The target was a pectinesterase inhibitor domain-containing protein from Linum tenue.

Target sequence: MEDLVGVSMKLTARNATRIVKRISRMLITRGAAMDPYCRHALGDCLELYADAKGELNDAAKDVFEYRDCFKANVEVSAAMDSASTCEDGFRERRYRSGHPLAVENEVFFRLTAVLLSFINMLHYN

Starting antibody Fv, numbered sequentially along each chain: VH: QVQLQQSGAELMKPGASVKISCKATGYTSRRNTIEWVKQRPGHGLEWIGEIDTRFGIIHYNEKFKGKATFTADKSSNTAYMQLSSLTSEDSAVYYCARNDLESLSAEFYWGQGTSVTVSS VL: DIKMTQSPSSMYASLGERVTITCKASQDIEDFLNWFQQKPGKSPKTLIYRATNLMDGVPSRFSGSGSGQDYSLTISSLEYEDMGIYYCLQYNKFPYTFGSGTKLEIK

Co-folded model of the target and the binder:
Amino acid sequence: MEDLVGVSMKLTARNATRIVKRISRMLITRGAAMDPYCRHALGDCLELYADAKGELNDAAKDVFEYRDCFKANVEVSAAMDSASTCEDGFRERRYRSGHPLAVENEVFFRLTAVLLSFINMLHYN
Amino acid sequence: QVQLQQSGAELMKPGASVKISCKATGYTSRRNTIEWVKQRPGHGLEWIGEIDTRFGIIHYNEKFKGKATFTADKSSNTAYMQLSSLTSEDSAVYYCARNDLESLSAEFYWGQGTSVTVSS
Amino acid sequence: DIKMTQSPSSMYASLGERVTITCKASQDIEDFLNWFQQKPGKSPKTLIYRATNLMDGVPSRFSGSGSGQDYSLTISSLEYEDMGIYYCLQYNKFPYTFGSGTKLEIK
């Protein structure tokens, strides 16, 4: 079980890193052609996924160094909320579908859900 | 409560470079976009560009590419603009402004301005 | 670049008079327009954001209106403290562009 948690954390953190890089590249290369709402929503998502990277790193320490699965669950749940909050930001700005992060949000949400499932199966003394 | 404090007036010689600072103080979000604006008498206001101080994302007005260079130090919450190869055309008051789009209110909070004078 | 045509360039008005300043954009700017006031020797101050929204602490005699390419700032009853230069700014597309300014003077 610890091996599955480790692999799942690594894949989820790599995915968050790819999303951060993708958002940064979009803002640098296409920001001038975007309306202010789209630029703002992407900027919010950049912050959310940058924070999610930190939360996943902390969760890994809590599982493997401190053996605190409850705290790790809280941290991964906060990271999962980054995908939902990013998605809601686009919907609030009238981007229901076809916005540039729809696939990324769905994939990250599913990865964090799987990771939470594996963490919840861990039992330490 | 957000305040922008700019560096003091500069008297410069042609061909030199100058670096203007803009420090944000007060209650700020972790993400700040700093706009840079030039004002010359009789020429109105011109947007130079912007920098995101957390992630370093920069957009220049094409007119100022090669003239202005933006940097930021997120640990001190300070943005910088360097003007290179100064000429008399660069004599102006330079403003920084914080663009707060977080609440969909594009509020501009302006610094006090920095006067740059390029002597002949 | 989106050109902002601001008018008038200057005006004189009497205390209590209704004042209207206009900005016309060369293309639709989707209400991404701010109005600023600048007094001599001072930094600009934001009055109106997103075309119609009054900044906190700005007197209710100020209002913004318009859509698309045509925008207006109105002062319903002019006061001495309203003297200064007024600018519009579009922030829909880079580069952001200002109107040329309107100098408001009181008779």
């Amino acid at each position: 079980m610890e091996d599955l948690v480790g692999v799942s954390m690594k894949l989820t953190a790599r995915n968050a890193t790819r999303i951060v890089k993708r958002i940064s590249r979009m803002l640098i290369t296409r920001g001038a052609a975007m309306d202010p709402y789209c630029r703002h929503a992407l900027g919010d998502c950049l912050e959310l996924y940058a924070d999610a990277k930190g939360e996943l790193n902390d969760a890994a320490k809590d599982v493997f160094e401190y053996r605190d699965c409850f705290k790790a669950n809280v941290e991964v749940s906060a990271a999962m909320d980054s995908a939902s909050t990013c998605e809601d930001g686009f919907r609030e700005r009238r981007y229901r579908s076809g916005h540039p992060l729809a696939v990324e949000n769905e994939v990250f949400f599913r990865l964090t859900a799987v990771l939470l499932s594996f963490i919840n199966m861990l039992h330490y003394n | 409560q957000v305040q922008l404090q700019q560096s003091g007036a500069e008297l410069m010689k042609p061909g030199a470079s100058v670096k203007i600072s803009c420090k944000a103080t007060g209650y700020t979000s972790r993400r700040n976009t700093i706009e840079w604006v030039k004002q010359r008498p009789g020429h109105g206001l011109e947007w130079i560009g912007e920098i995101d101080t957390r992630f370093g994302i920069i957009h220049y007005n094409e007119k100022f590419k090669g003239k202005a260079t933006f940097t930021a130090d997120k640990s001190s919450n300070t943005a910088y603009m360097q003007l290179s190869s100064l000429t008399s055309e660069d004599s102006a008051v330079y403003y920084c402004a914080r663009n707060d789009l977080e609440s969909l209110s594009a509020e501009f909070y302006w610094g006090q301005g920095t006067s740059v004078t390029v002597s002949s | 670049d989106i050109k902002m045509t601001q008018s008038p360039s200057s005006m004189y008005a009497s205390l209590g008079e209704r004042v209207t300043i206009t900005c016309k954009a060369s293309q639709d700017i989707e209400d991404f327009l701010n109005w600023f006031q600048q007094k001599p020797g001072k930094s600009p101050k934001t009055l109106i954001y997103r075309a119609t929204n009054l900044m906190d602490g700005v007197p209710s005699r100020f209002s913004g209106s318009g859509s698309g390419q045509d925008y207006s700032l109105t002062i319903s009853s002019l006061e001495y403290e309203d003297m200064g230069i007024y600018y519009c700014l579009q922030y829909n597309k880079f580069p952001y562009t200002f109107g040329s300014g309107t100098k408001l003077e009181i008779k």

Every structure and outcome here is a computed prediction, with no affinity measurement behind it.

## Mutant 1: position 102

Heavy-chain E102->D shortened an acidic side chain in CDR-H3. The starting antibody could not be placed reliably on the target, so E102 had no known partners. Predicted affinity fell. The mutant's placement was just as uncertain, leaving no contacts to explain the drop.

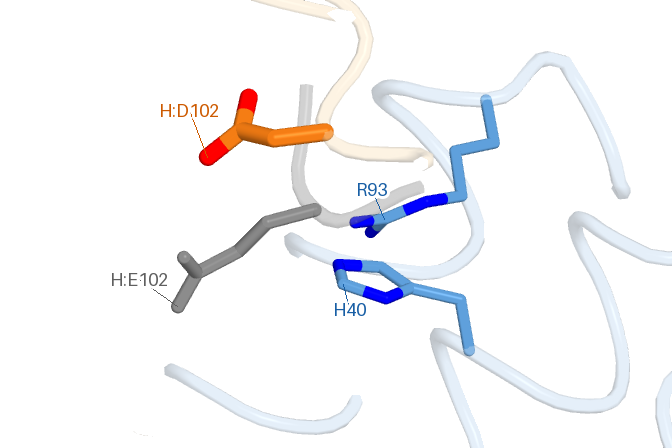
Heavy-chain E102->D near target H40 and R93, with the old binder overlaid on the new pose, the old side chain gray, the new one orange and target residues blue. Dashes in these pictures mark polar contacts in a single prediction; the text counts only contacts that most of the models share.

## Mutant 2: position 50

Light-chain R50->S replaced a long, positive CDR-L2 residue, whose contacts were unknown, with a small polar one. The substitution was predicted to be deleterious. No dependable binding mode emerged, and the starting antibody remained the running best.

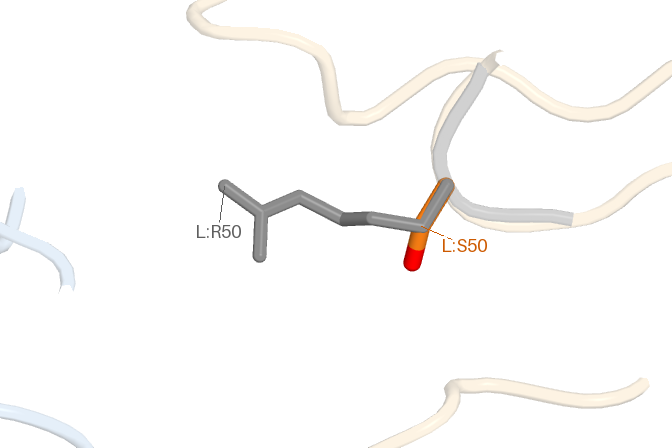
Light-chain R50->S, with the old binder overlaid on the new pose and no target residue close enough to draw.

## Mutant 3: positions 57 and 101

Heavy-chain I57->V + L101->I made conservative hydrophobic swaps in CDR-H2 and CDR-H3, where neither original residue had an established partner. Predicted affinity was lower. With the complex still poorly defined, neither substitution could be singled out.

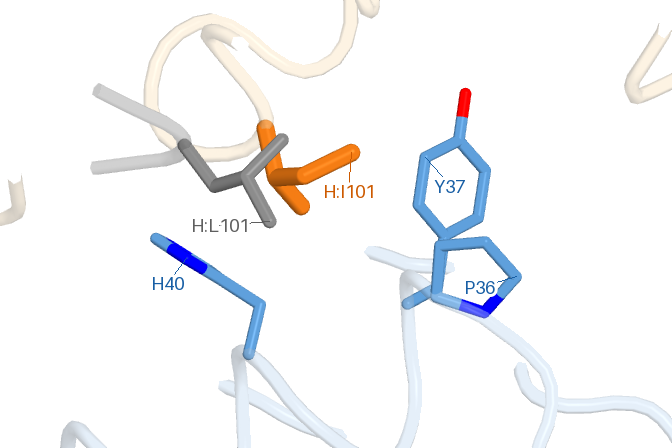
Heavy-chain L101->I with target P36, Y37 and H40.

## Mutant 4: position 55

Heavy-chain F55->R exchanged a CDR-H2 aromatic ring, as yet without assignable contacts, for a flexible positive side chain. This mutant was expected to be a weaker binder. The added charge brought no trustworthy docking arrangement, and phenylalanine stayed.

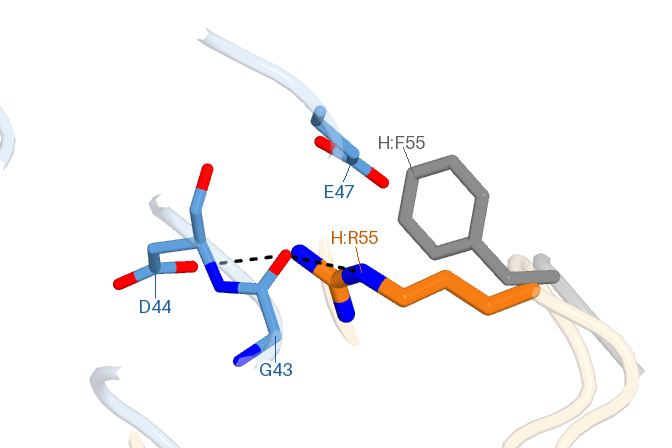
Heavy-chain F55->R near target G43, D44 and E47, with the old binder overlaid on the new pose.

## Mutant 5: position 50

Light-chain R50->P put proline in place of the CDR-L2 arginine, whose partners remained unknown. The result was inferior by the score. Proline both removes the charge and restricts the backbone, but the model was too uncertain to show whether either mattered.

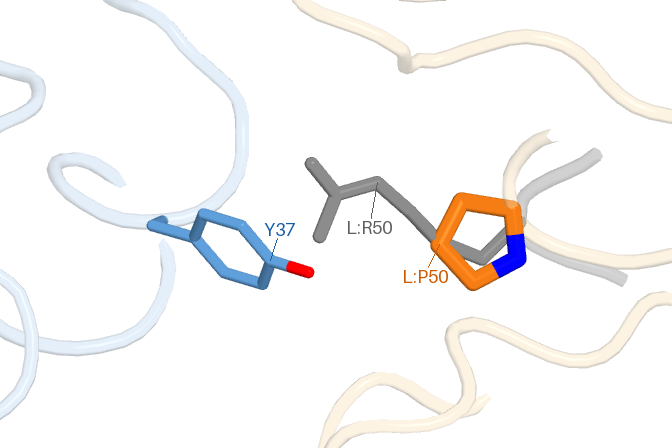
Light-chain R50->P with target Y37.

## Mutant 6: positions 31 and 101

Heavy-chain R31->Q + L101->Y neutralized a charge in CDR-H1 and added an aromatic ring to CDR-H3. Neither old residue had a reliable contact. Predicted affinity fell, and the antibody's position stayed unresolved, offering no structural explanation.

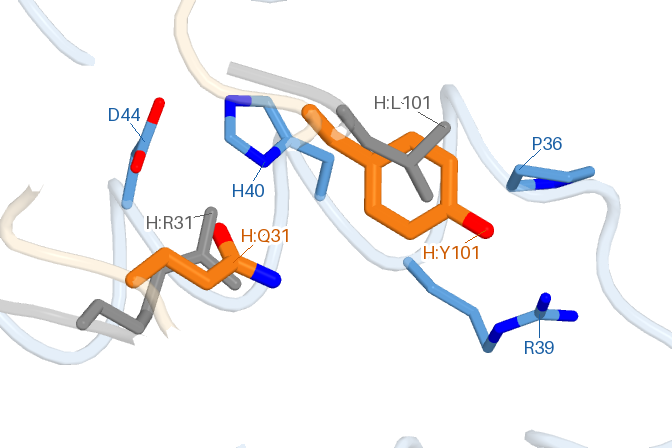
Heavy-chain R31->Q + L101->Y near target P36, R39, H40 and D44, with the old binder overlaid on the new pose.

## Mutant 7: positions 50 and 91

Light-chain R50->M + Y91->V removed a CDR-L2 charge and a CDR-L3 ring, neither with defined partners. The pair was predicted to be deleterious and gave no credible pose. Every mutant lacking light-chain R50 had fared worse, which suggested keeping the arginine without revealing its role.

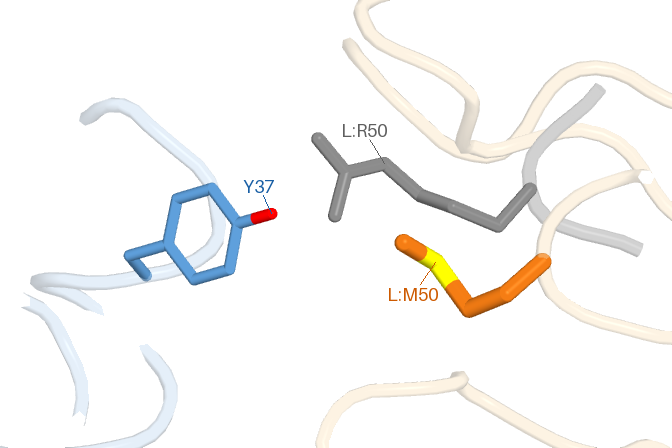
Light-chain R50->M with target Y37.

## Mutant 8: position 92

Light-chain N92->F replaced a small CDR-L3 amide, also without known contacts, with a hydrophobic ring. Predicted affinity rose sharply, and this mutant became the running best.

The antibody now adopted a well-defined pose on a largely helical surface, with light-chain F92 resting against target D35 and P36. Aromatic faces pair well with proline rings, so this contact plausibly supplied an anchor that asparagine could not.

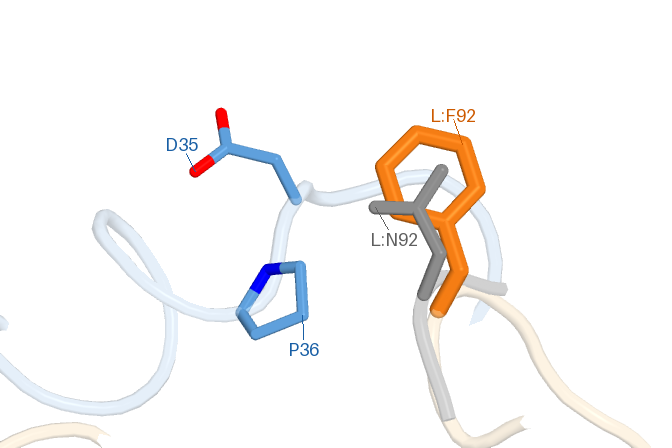
Light-chain N92->F with target D35 and P36.

## Mutant 9: positions 101, 92 and 94

This mutant combined heavy-chain L101->P + light-chain F92->I + light-chain F94->W. In the running best, heavy-chain L101 touched target H40, light-chain F92 lay against D35 and P36, and light-chain F94 met G31, A32 and R39. Predicted affinity was far lower.

The defined pose disappeared. Losing the ring at 92 was a reasonable suspect, but proline could have distorted CDR-H3, and tryptophan could have crowded position 94. The combination could not separate these possibilities.

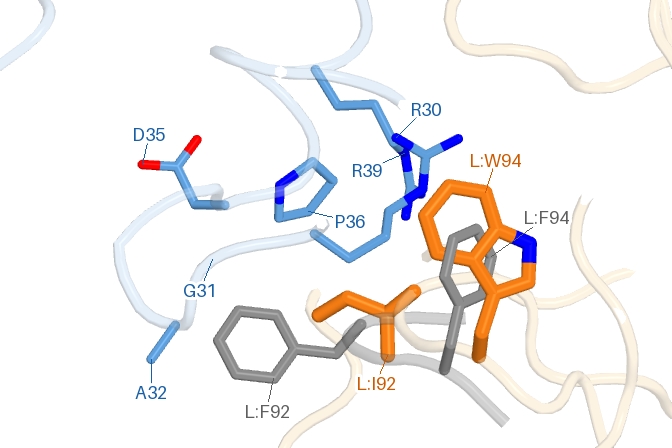
Light-chain F94->W + F92->I with target G31, A32, D35, P36 and R39.

## Mutant 10: position 55

Heavy-chain F55->T shrank a side chain that covered target L46, E47 and A50. The substitution was predicted to be deleterious.

Threonine reached only L46. Heavy-chain R31 gained contact with target D44 but lost its hydrogen bond to the G43 backbone, while heavy-chain R54 lost its salt bridge to D51. The broad ring probably covered this patch better and helped position the neighboring arginines.

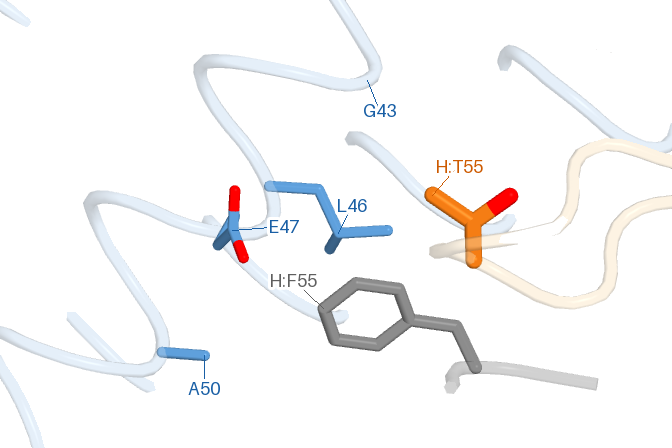
Heavy-chain F55->T with target G43, L46, E47 and A50.

## Mutant 11: position 94

Light-chain F94->M put a flexible, unbranched side chain where the CDR-L3 ring had touched target G31, A32 and R39. Predicted affinity was higher, and M94 joined F92 in the running best.

Methionine gave up G31 but kept A32 and R39, and its backbone formed a hydrogen bond with the backbone of A32. A slimmer hydrophobic residue may have let the loop settle more comfortably against the helix.

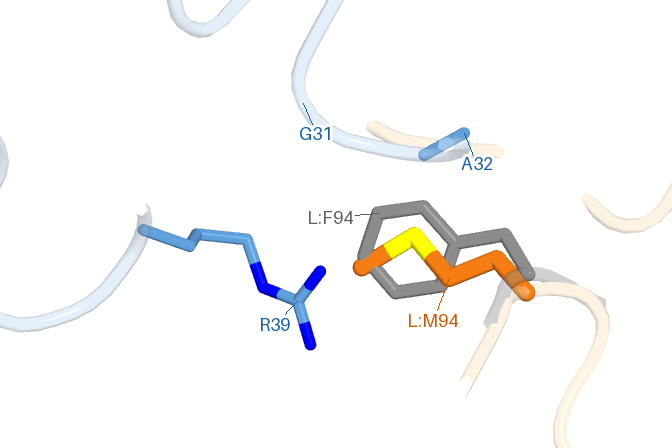
Light-chain F94->M with target G31, A32 and R39.

## Mutant 12: positions 54, 55 and 104

Heavy-chain R54->D + F55->V + L104->V reversed one charge and shortened two hydrophobic residues. R54 had formed salt bridges with target E47 and D51, F55 had covered L46, E47 and A50, and L104 had contacted Y37, H40 and R93. The mutant was expected to be a weaker binder.

Heavy-chain D54 now sat near the similarly charged target E47, V55 no longer reached A50, and V104 traded R93 for P36. Heavy-chain R30 also lost a salt bridge to D51. Repulsion from this acidic patch and reduced coverage both seemed likely contributors, though neither was isolated.

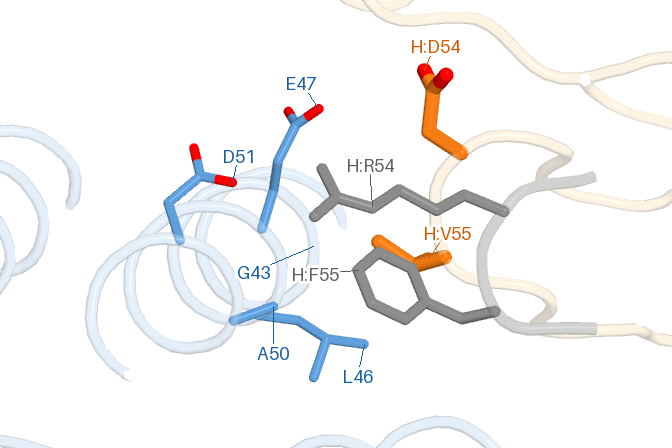
Heavy-chain F55->V + R54->D with target G43, L46, E47, A50 and D51.

## Mutant 13: positions 101 and 96

Heavy-chain L101->Q + light-chain Y96->W altered both CDR3 loops. Heavy-chain L101 had only grazed target H40 in the running best, while light-chain Y96 had hydrogen-bonded to R39. The pair was predicted to be beneficial, and both were carried forward.

Heavy-chain Q101 made a hydrogen bond to H40 involving the backbone. Light-chain W96 had no persistent target contact, and light-chain M94 lost its backbone bond to A32. With these losses offsetting the new bond, the contacts did not clearly explain the gain or identify the responsible substitution.

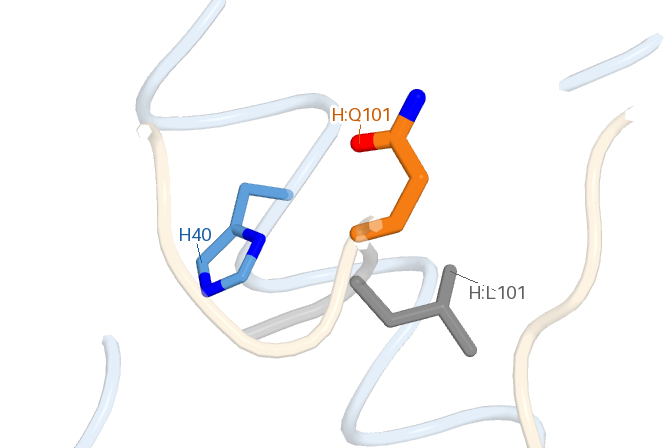
Heavy-chain L101->Q with target H40.

## Mutant 14: position 92

Light-chain F92->W enlarged the ring that now rested on target P36. The substitution was predicted to be roughly neutral, so the running best kept phenylalanine.

Tryptophan spread across target D35, P36 and Y37, and light-chain M94 picked up contact with R39. The wider footprint brought no evident benefit, suggesting that either aromatic ring covered the important part of this patch.

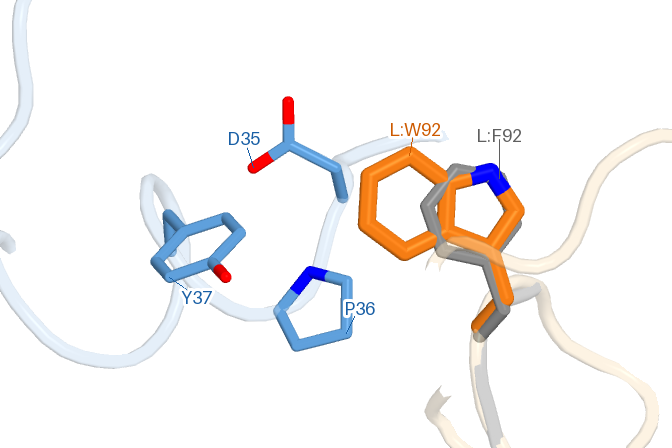
Light-chain F92->W with target D35, P36 and Y37.

## Mutant 15: positions 31, 103 and 92

The substitutions were heavy-chain R31->H + heavy-chain S103->T + light-chain F92->D. Heavy-chain R31 had lain against target G43 and E47, with a backbone hydrogen bond to E47. Heavy-chain S103 had brushed H40, and light-chain F92 had covered P36. Predicted affinity fell steeply.

The antibody could no longer be placed reliably. Aspartate removed the ring and may have put negative charge near target D35, while histidine offered less reach and charge than arginine beside an acidic surface. The collapse echoed mutant 9, although both included other substitutions.

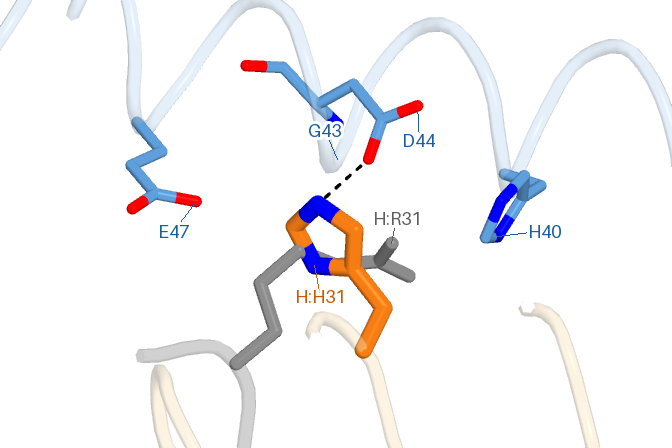
Heavy-chain R31->H with target H40, G43, D44 and E47.

## Mutant 16: positions 56, 59 and 103

Heavy-chain G56->I + H59->Y + S103->D changed CDR-H2 and CDR-H3. G56 had no lasting target contact, H59 touched target A32 and hydrogen-bonded to the L27 backbone, and S103 lay at the edge of H40. The mutant was superior by the score, and all three substitutions were kept.

Heavy-chain Y59 preserved the L27 bond and extended across G31, A32 and R39. I56 still made no stable contact, and D103 only skimmed H40 and R93. Elsewhere, light-chain E30 gained a hydrogen bond to target Y37 and light-chain M94 contacted R39, while heavy-chain R54 lost its bridge to E47. Tyrosine's broader coverage was a plausible contributor, but it was never tested alone.

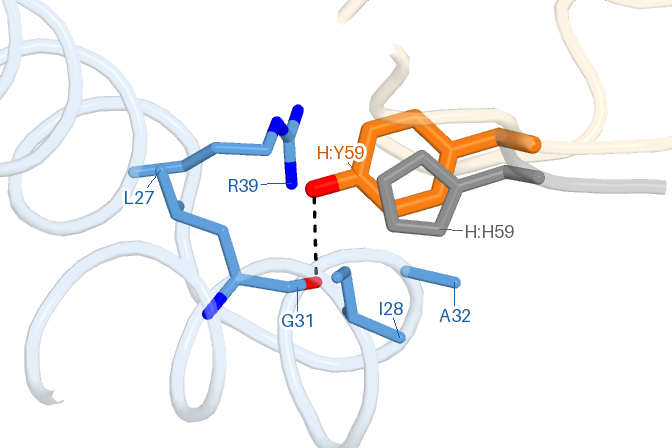
Heavy-chain H59->Y with target L27, I28, G31, A32 and R39.

## What the predictions favored

Mutant 16 was the best design overall, with a well-defined modelled interface and far higher predicted affinity than the start. It carried heavy-chain G56->I + H59->Y + L101->Q + S103->D and light-chain N92->F + F94->M + Y96->W.

Final sequence: VH: QVQLQQSGAELMKPGASVKISCKATGYTSRRNTIEWVKQRPGHGLEWIGEIDTRFIIIYYNEKFKGKATFTADKSSNTAYMQLSSLTSEDSAVYYCARNDQEDLSAEFYWGQGTSVTVSS VL: DIKMTQSPSSMYASLGERVTITCKASQDIEDFLNWFQQKPGKSPKTLIYRATNLMDGVPSRFSGSGSGQDYSLTISSLEYEDMGIYYCLQYFKMPWTFGSGTKLEIK

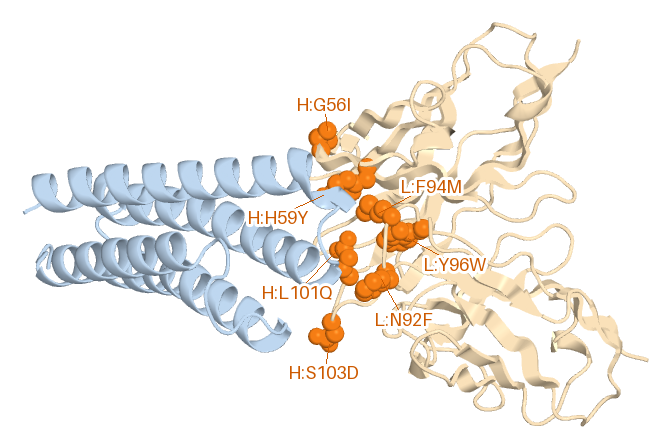
The whole final complex, with the target pale blue, the binder pale orange and side chains that differ from the start as orange spheres.

The predictions most clearly favored an aromatic ring at light-chain 92 over target P36, with phenylalanine sufficient. They also preferred flexible methionine to phenylalanine at light-chain 94, against A32 and R39, and a broad ring at heavy-chain 55, across L46, E47 and A50.

The final model paired the target's acidic side with arginines: heavy-chain R31 bridged to D44 and R54 to D51. Light-chain E30 supplied the opposite charge for target R94 and hydrogen-bonded to Y37. Hydrophobic and aromatic residues completed the interface, with heavy-chain I57 on L27, heavy-chain Y59 along L27, G31, A32 and R39, heavy-chain L104 against Y37, H40 and R93, and light-chain F32 on P36 and Y37. These assignments rested on modelled contacts rather than isolated tests.

The predictions argued against shrinking heavy-chain F55 and, for unexplained reasons, replacing light-chain R50. Combined substitutions also cautioned against nonaromatic residues at light-chain 92, losing heavy-chain R31, and placing an acid at heavy-chain 54 beside target E47 and D51.